Antibody substitutions against a Flavobacterium plasmid stabilization protein

The target is a plasmid stabilization protein from Flavobacterium, possibly just one domain of it. The site is a largely helical surface with a short loop, mixing charged and aromatic side chains. All structures and binding effects here come from computation, not measurement.

Target: MAARRIVWTVSAKLQLKAIFEYFNFRNKSKSYSLKLNRLIQTELKIVLQQPNIGKKTNSINVRGLLIENYYIFYEINETHIIILSVWDTRQDPKRLDF

Starting antibody Fv: VH: QVQLVQSGAEVKKPGSSVKVSCKASGGTFSYSPVSWVRQAPGQGLEWMGWILPKLDQTNYAQKFQGRVIITADESSNTAYMELNSLKSEDTAVYYCAKSPGIMLDDDDDDDDDDEEIWGQGTMVTVSS VL: DIVLTQTPLSLPVSLGDQASISCRSSQSLLDSDGDNYLHWYLQKPGQSPKLLIYKASNRASGVPDRFSGSGSGTDFTLKISRVEAEDLGVYFCSQTKQPQNMTFGAGTKLELK

Folding the sequences together gives this model.
Amino acid sequence: MAARRIVWTVSAKLQLKAIFEYFNFRNKSKSYSLKLNRLIQTELKIVLQQPNIGKKTNSINVRGLLIENYYIFYEINETHIIILSVWDTRQDPKRLDF
Amino acid sequence: QVQLVQSGAEVKKPGSSVKVSCKASGGTFSYSPVSWVRQAPGQGLEWMGWILPKLDQTNYAQKFQGRVIITADESSNTAYMELNSLKSEDTAVYYCAKSPGIMLDDDDDDDDDDEEIWGQGTMVTVSS
Amino acid sequence: DIVLTQTPLSLPVSLGDQASISCRSSQSLLDSDGDNYLHWYLQKPGQSPKLLIYKASNRASGVPDRFSGSGSGTDFTLKISRVEAEDLGVYFCSQTKQPQNMTFGAGTKLELK
Repeated sequence: MAARRIVWTVSAKLQLKAIFEYFNFRNKSKSYSLKLNRLIQTELKIVLQQPNIGKKTNSINVRGLLIENYYIFYEINETHIIILSVWDTRQDPKRLDF
Repeated sequence: QVQLVQSGAEVKKPGSSVKVSCKASGGTFSYSPVSWVRQAPGQGLEWMGWILPKLDQTNYAQKFQGRVIITADESSNTAYMELNSLKSEDTAVYYCAKSPGIMLDDDDDDDDDDEEIWGQGTMVTVSS
Repeated sequence: DIVLTQTPLSLPVSLGDQASISCRSSQSLLDSDGDNYLHWYLQKPGQSPKLLIYKASNRASGVPDRFSGSGSGTDFTLKISRVEAEDLGVYFCSQTKQPQNMTFGAGTKLELK
């Protein structure tokens, strides 16, 4: 049985939606948010086939995938790819506490 | 269609506080920043700050830091702006505005927020 | 702060005229993504502002094609090819190049002669 499933934590969903709303505010348009979401969905399909494509982290089962200016951190187990958080690489790390 | 309905006009004395409400009707604030902007009589527009209601996360313009408190109540679809230590130069119309939003639910709903929407404005008069 | 300077402050017109409004920024509004974060609003008498143009040249939903925006960097222009009565009011430029410090121009009043 090959297929893992993608599951988003509540925190990761909220982080992504906040990113989209920030861009919608700044751009006065949802066009980039829609593009970014499409790109994320495409990359996550690749992660399902190649779970170790993301950059290694301090946790052996957690990887970071860079998409545009964002790291998507995910955990790999036997049945799931769990999206843990979405991190803006341009943000001050002191404002975010993982 | 979503509309933003603000609380009624207020007359305040210097040194007091005002709290203006902004309620989403026909929709929701969730996942959309709500901004507050004011306009003194005969003057231009001045951005005060915004809130992400779902995250209760705020950003205030430096001029208002320490005097303004922006909050939201998701259960009532209402955002609030409180301005403290009022002065006569705070006499203005106060607007809320909602950014375009993306619904990422499985809803095949086409009534998403394609455009920025403003409330009708709330006149706050500060006089001694 | 990014200062936006609009000219003229008052623009008297007859219906059917062309109109042109300038917004000049104290800092470049062109971002590394190649976009200009300059927007235009119309505030009709007794109404709240409404977005017309975003990112210099993109018309917002429902905005007639007689409105056009142009410019880059520090110099921007809003043009109305044929003024109608519903176009009267005050036009503001604004910027989100610094989205934590959004600012507005002082406004240009479009009014009948």

Numbering is sequential along each chain. Each variant is made from, and compared with, the best design so far, called the parent.

Heavy-chain S32T/L52Y/G101Y has a negative predicted effect. The substitutions add bulk to all three heavy-chain CDRs, but neither this variant nor the starting design is placed reliably on the target, so contacts cannot explain the result.

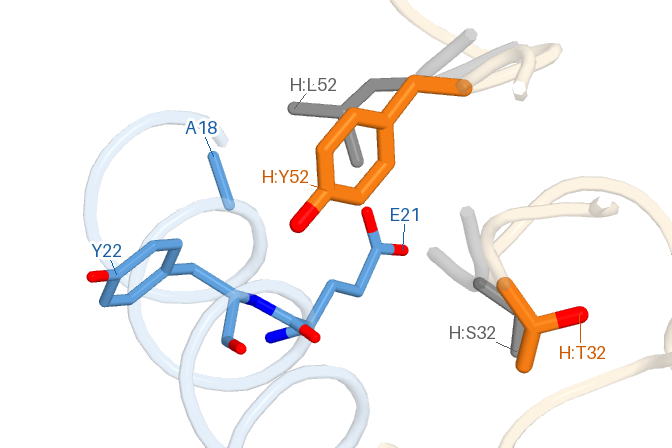
Heavy-chain L52Y and S32T near target A18, E21 and Y22, with old side chains gray, new ones orange and target residues blue. The close-ups each come from a single predicted structure, whose polar contacts are dashed; some don't hold up in repeat predictions, and the text doesn't count them.

Heavy-chain S32D/I102Y/L104F is expected to reduce affinity. It puts an acid in CDR-H1 and two aromatics in CDR-H3. The binding mode remains uncertain, and no single substitution can be blamed.

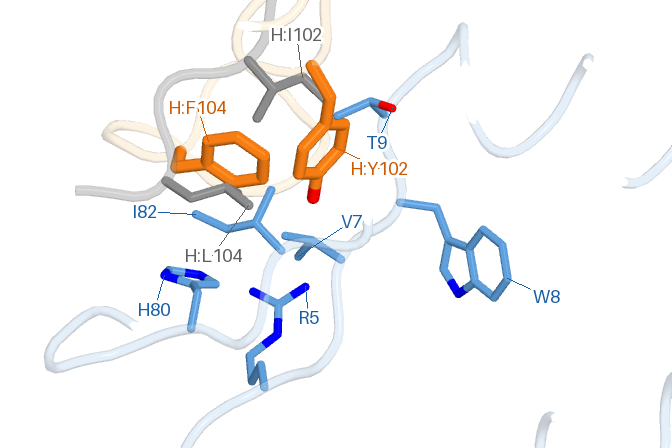
Heavy-chain I102Y and L104F with target R5, V7, W8, T9, H80 and I82, the parent overlaid on the variant's pose.

For heavy-chain L52I, the predicted effect is positive. The antibody now has a well-defined position, with this CDR-H2 isoleucine resting against target E21. Isoleucine is as large as leucine but branches nearer the backbone, and that shape may better fit the nonpolar stem of the glutamate. This variant becomes the parent.

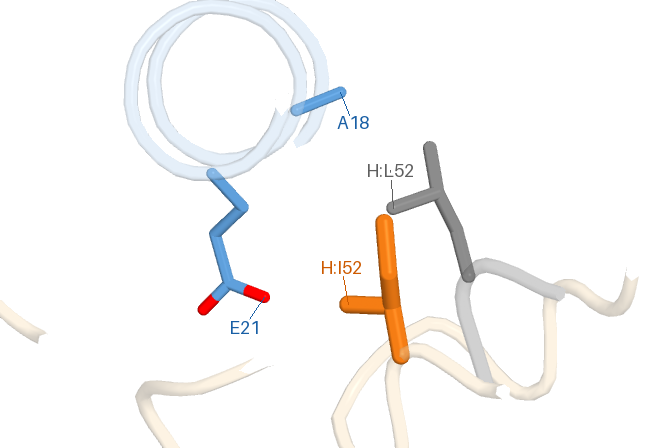
Heavy-chain L52I beside target A18 and E21.

Light-chain T96L, in CDR-L3, is expected to reduce affinity. The threonine lies against target R26 and hydrogen bonds with it through both backbone and side chain. With leucine, the complex is no longer modelled reliably. Losing the hydroxyl is a plausible cause, at least in this parent.

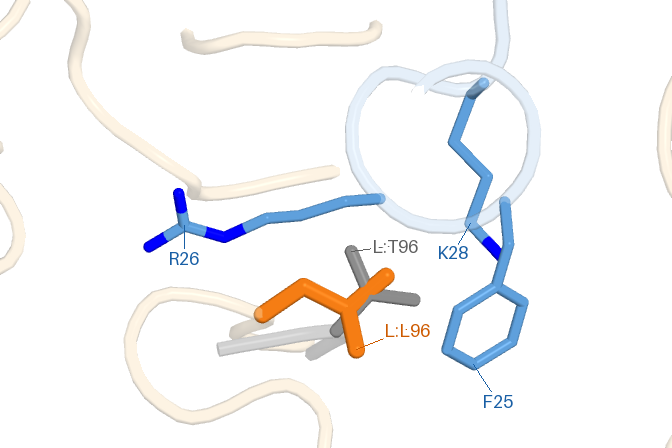
Light-chain T96L with target F25, R26 and K28.

Heavy-chain L55F leaves predicted affinity about the same. Either side chain at this CDR-H2 position covers target L14 and A18. Heavy-chain Y31 gains contact with target L14 and E21, while light-chain Y37 loses its hydrogen bond to target N27 and light-chain Y54 leaves target K28. These shifts may cancel, and the parent stays.

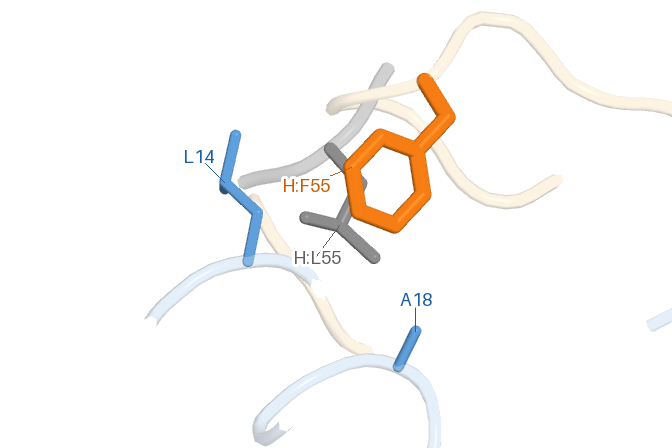
Heavy-chain L55F next to target L14 and A18.

With heavy-chain S32D alone, the predicted effect is negative. The serine just grazes target E21, and the aspartate variant has no dependable binding mode. Repulsion between neighbouring carboxylates is a likely explanation.

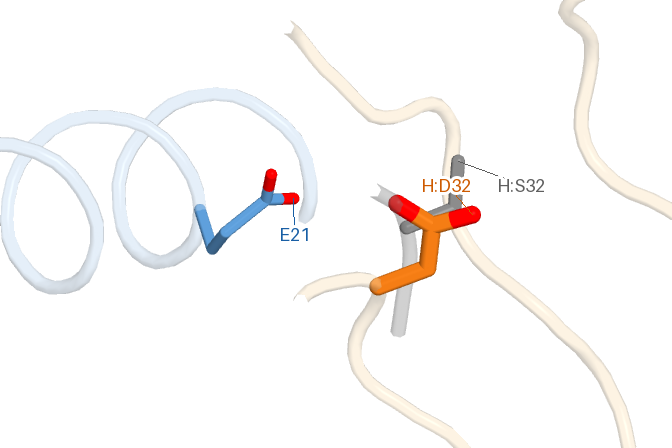
Heavy-chain S32D and target E21.

Heavy-chain S32R with light-chain Y54F/P99M is predicted to be neutral. The arginine forms a salt bridge with target E21, and the methionine meets target Y22, F25 and R26 as the proline does. The phenylalanine keeps target S29 but loses K28. Elsewhere, heavy-chain Y31 reaches target L14 and heavy-chain L55 leaves target A18. The new salt bridge brings no net gain in this combination, which is not kept.

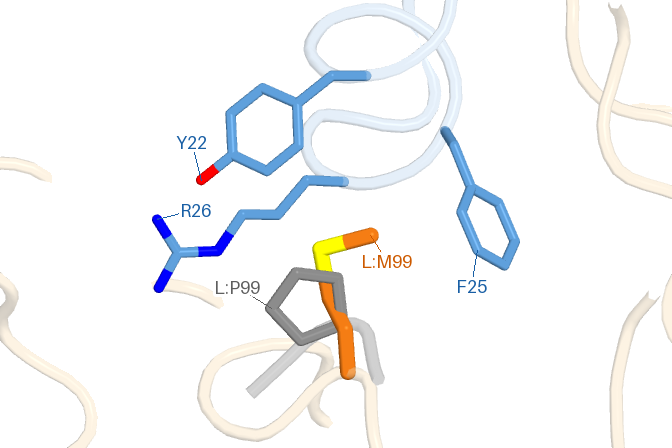
Light-chain P99M with target Y22, F25 and R26.

Heavy-chain Y31Q makes little difference to predicted affinity. The CDR-H1 tyrosine leans on target K17, whereas glutamine only brushes K17 and E21. Heavy-chain E116 picks up contact with target K28. The ring seems dispensable here, though replacing it gains nothing.

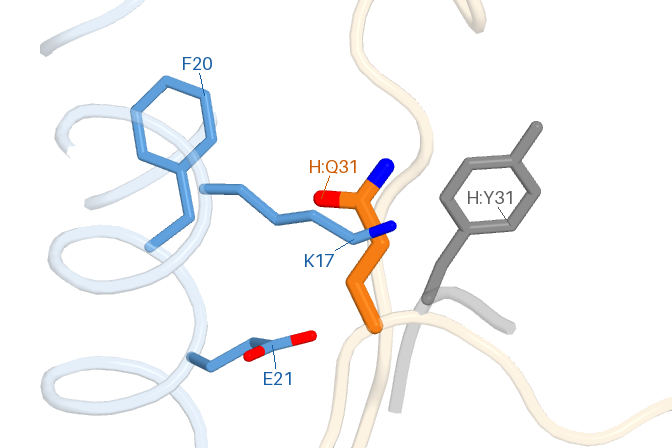
Heavy-chain Y31Q near target K17, F20 and E21.

Heavy-chain P33R with light-chain T96L/K97L is expected to enhance affinity. The CDR-H1 arginine keeps the proline's contacts with target E21 and F25 and adds a salt bridge to E21. Light-chain L96 gives up the threonine's side-chain hydrogen bond but spreads across target F25, R26 and K28. Both light-chain positions retain their backbone hydrogen bonds to R26. Heavy-chain Y31, I102 and E116 gain contact with target L14, K17 and K28 respectively, while heavy-chain W50 loses target F25.

Since T96L alone has a negative predicted effect, its value may depend on the other substitutions, or they may simply outweigh it. The salt bridge could help, as could removing a lysine near a basic loop, but neither is tested separately. All three substitutions carry forward.

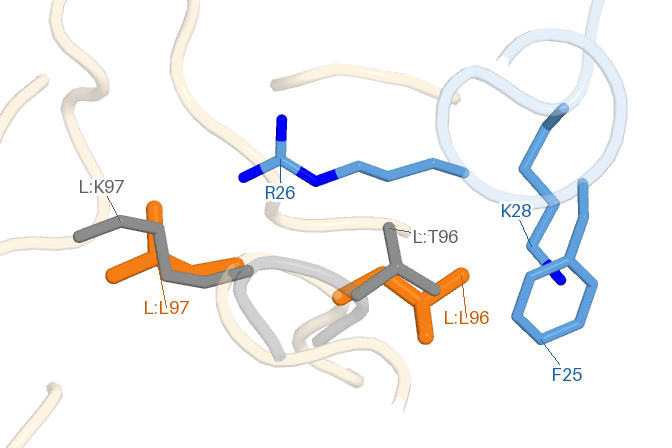
Light-chain T96L and K97L with target F25, R26 and K28.

The predicted effect of heavy-chain Y31L with light-chain K55V/P99Q is negative. The leucine keeps target K17 but loses L14, the valine still meets target N27, and the glutamine contacts target Y22 instead of F25. In CDR-H3, heavy-chain G101 loses its backbone hydrogen bond to target N24, and heavy-chain I102 moves from target K17 to K30 and S33. Lost coverage of F25 and the changed CDR-H3 contacts may both contribute.

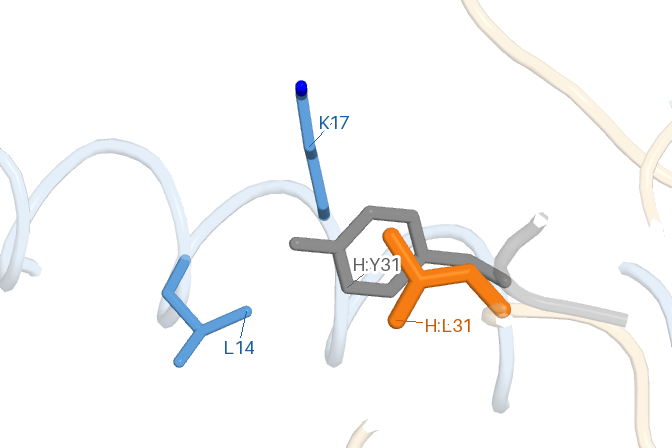
Heavy-chain Y31L beside target L14 and K17.

Heavy-chain Y31D/R33S/D113I is expected to reduce affinity sharply. In the parent, Y31 touches target L14 and K17, R33 pairs with target E21 and lies against F25, and D113 makes a backbone hydrogen bond to target K30. The variant cannot be placed with confidence. Removing the arginine while adding an acid near E21 is a plausible cause, but the three effects cannot be separated.

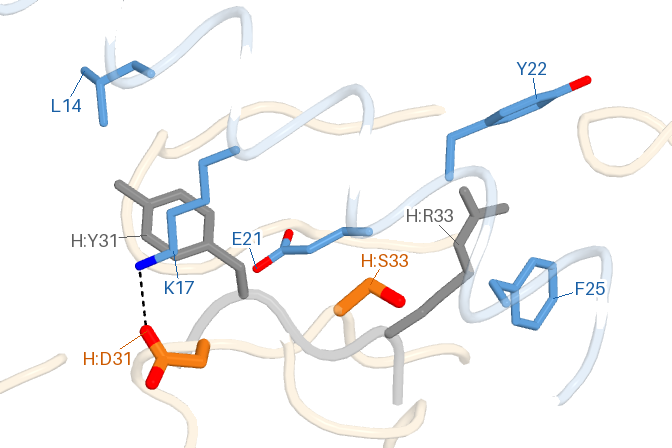
Heavy-chain Y31D and R33S with target L14, K17, E21, Y22 and F25.

Light-chain K55Q, in CDR-L2, is neutral for predicted affinity. Lysine and glutamine both rest against target N27, suggesting that this contact needs no charge. The lysine stays.

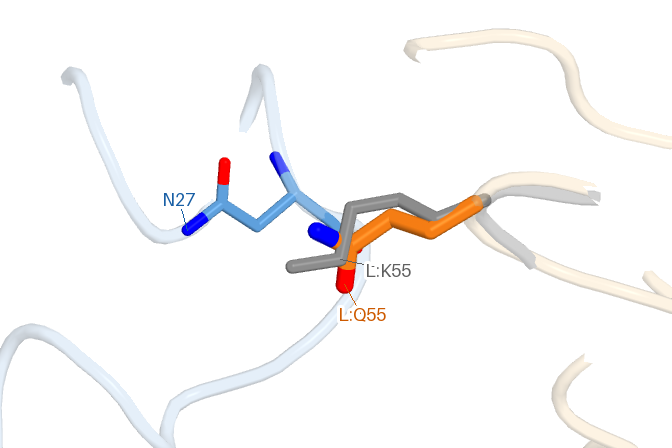
Light-chain K55Q next to target N27.

Light-chain Y54L has a positive predicted effect. This framework tyrosine sits against target K28 and S29, while the leucine makes only glancing contact with N27 and K28. The contacts do not explain the gain. A smaller side chain may leave the target loop more room, which would fit the lack of gain in the variant carrying Y54F. The leucine joins the parent.

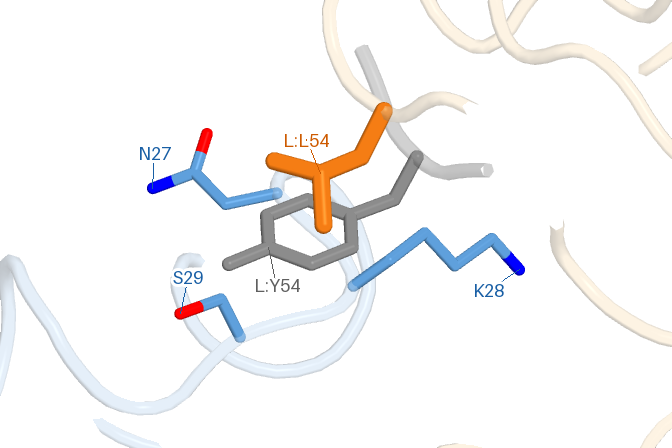
Light-chain Y54L with target N27, K28 and S29.

For heavy-chain D113Y with light-chain D31Q/L96Y, the predicted effect is strongly negative. The parent's heavy-chain D113 is only marginally in contact with target K30, but light-chain D31 forms a salt bridge with target R26, and light-chain L96 fits against target F25, R26 and K28. No reliable binding mode remains. The variant removes two acids facing a basic surface and may crowd the loop with a tyrosine, and either could matter.

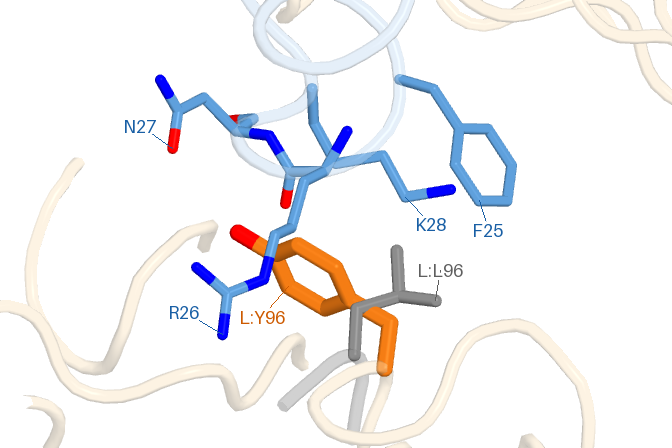
Light-chain L96Y with target F25, R26, N27 and K28, the variant overlaid on the parent's pose.

Light-chain K55R is not expected to change affinity appreciably. Arginine keeps the contact with target N27 and adds a hydrogen bond to its backbone. As with glutamine, the position appears tolerant, and the substitution is not kept.

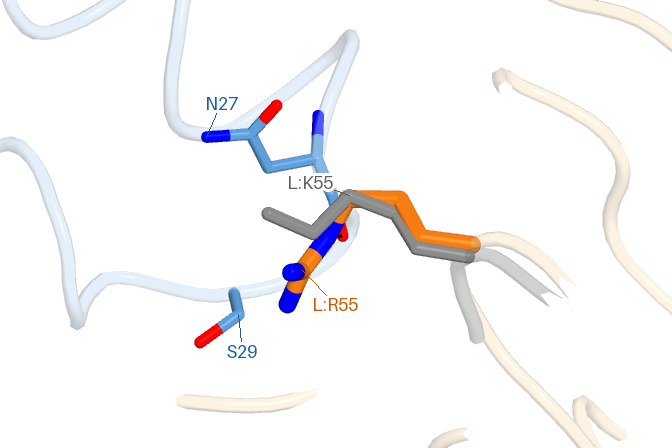
Light-chain K55R near target N27 and S29.

The best design overall carries heavy-chain P33R/L52I and light-chain Y54L/T96L/K97L. It is predicted to bind far better than the starting antibody, with a confidently modelled interface.

Final sequence: VH: QVQLVQSGAEVKKPGSSVKVSCKASGGTFSYSRVSWVRQAPGQGLEWMGWIIPKLDQTNYAQKFQGRVIITADESSNTAYMELNSLKSEDTAVYYCAKSPGIMLDDDDDDDDDDEEIWGQGTMVTVSS VL: DIVLTQTPLSLPVSLGDQASISCRSSQSLLDSDGDNYLHWYLQKPGQSPKLLILKASNRASGVPDRFSGSGSGTDFTLKISRVEAEDLGVYFCSQLLQPQNMTFGAGTKLELK

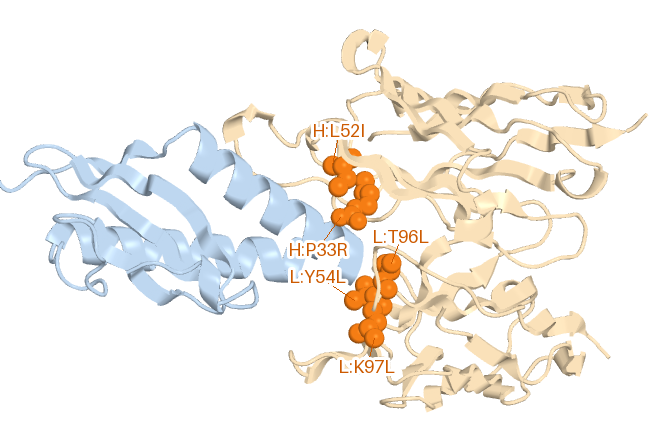
The final complex, with the target pale blue, the antibody pale orange and side chains that differ from the start as orange spheres.

On the helical face, the predictions favor isoleucine at heavy-chain 52 against target E21, with an arginine at heavy-chain 33 to pair with that glutamate. Target F25 is covered by this arginine, heavy-chain S99 and light-chain L96 and P99. Hydrophobic heavy-chain I102, M103 and L104 cover target F20 and L34, while the backbone of heavy-chain G101 hydrogen bonds to target N24.

The target's basic residues are met by acids: K17 by heavy-chain D106, K30 by heavy-chain D114, K28 by heavy-chain E116 and R26 by light-chain D31. These pairings are modelled but not tested individually. Around target R26 to K28, the favored arrangement has backbone hydrogen bonds from light-chain 96 and 97, hydrogen bonds from light-chain Y37, H39 and Y41, and leucine rather than tyrosine at light-chain 54.

The predictions argue against an acid at heavy-chain 32 beside target E21, against light-chain T96L on its own, and against the combinations that remove heavy-chain R33 or light-chain D31. Extra bulk at heavy-chain 55 or an extra hydrogen bond from light-chain 55 brings no predicted benefit.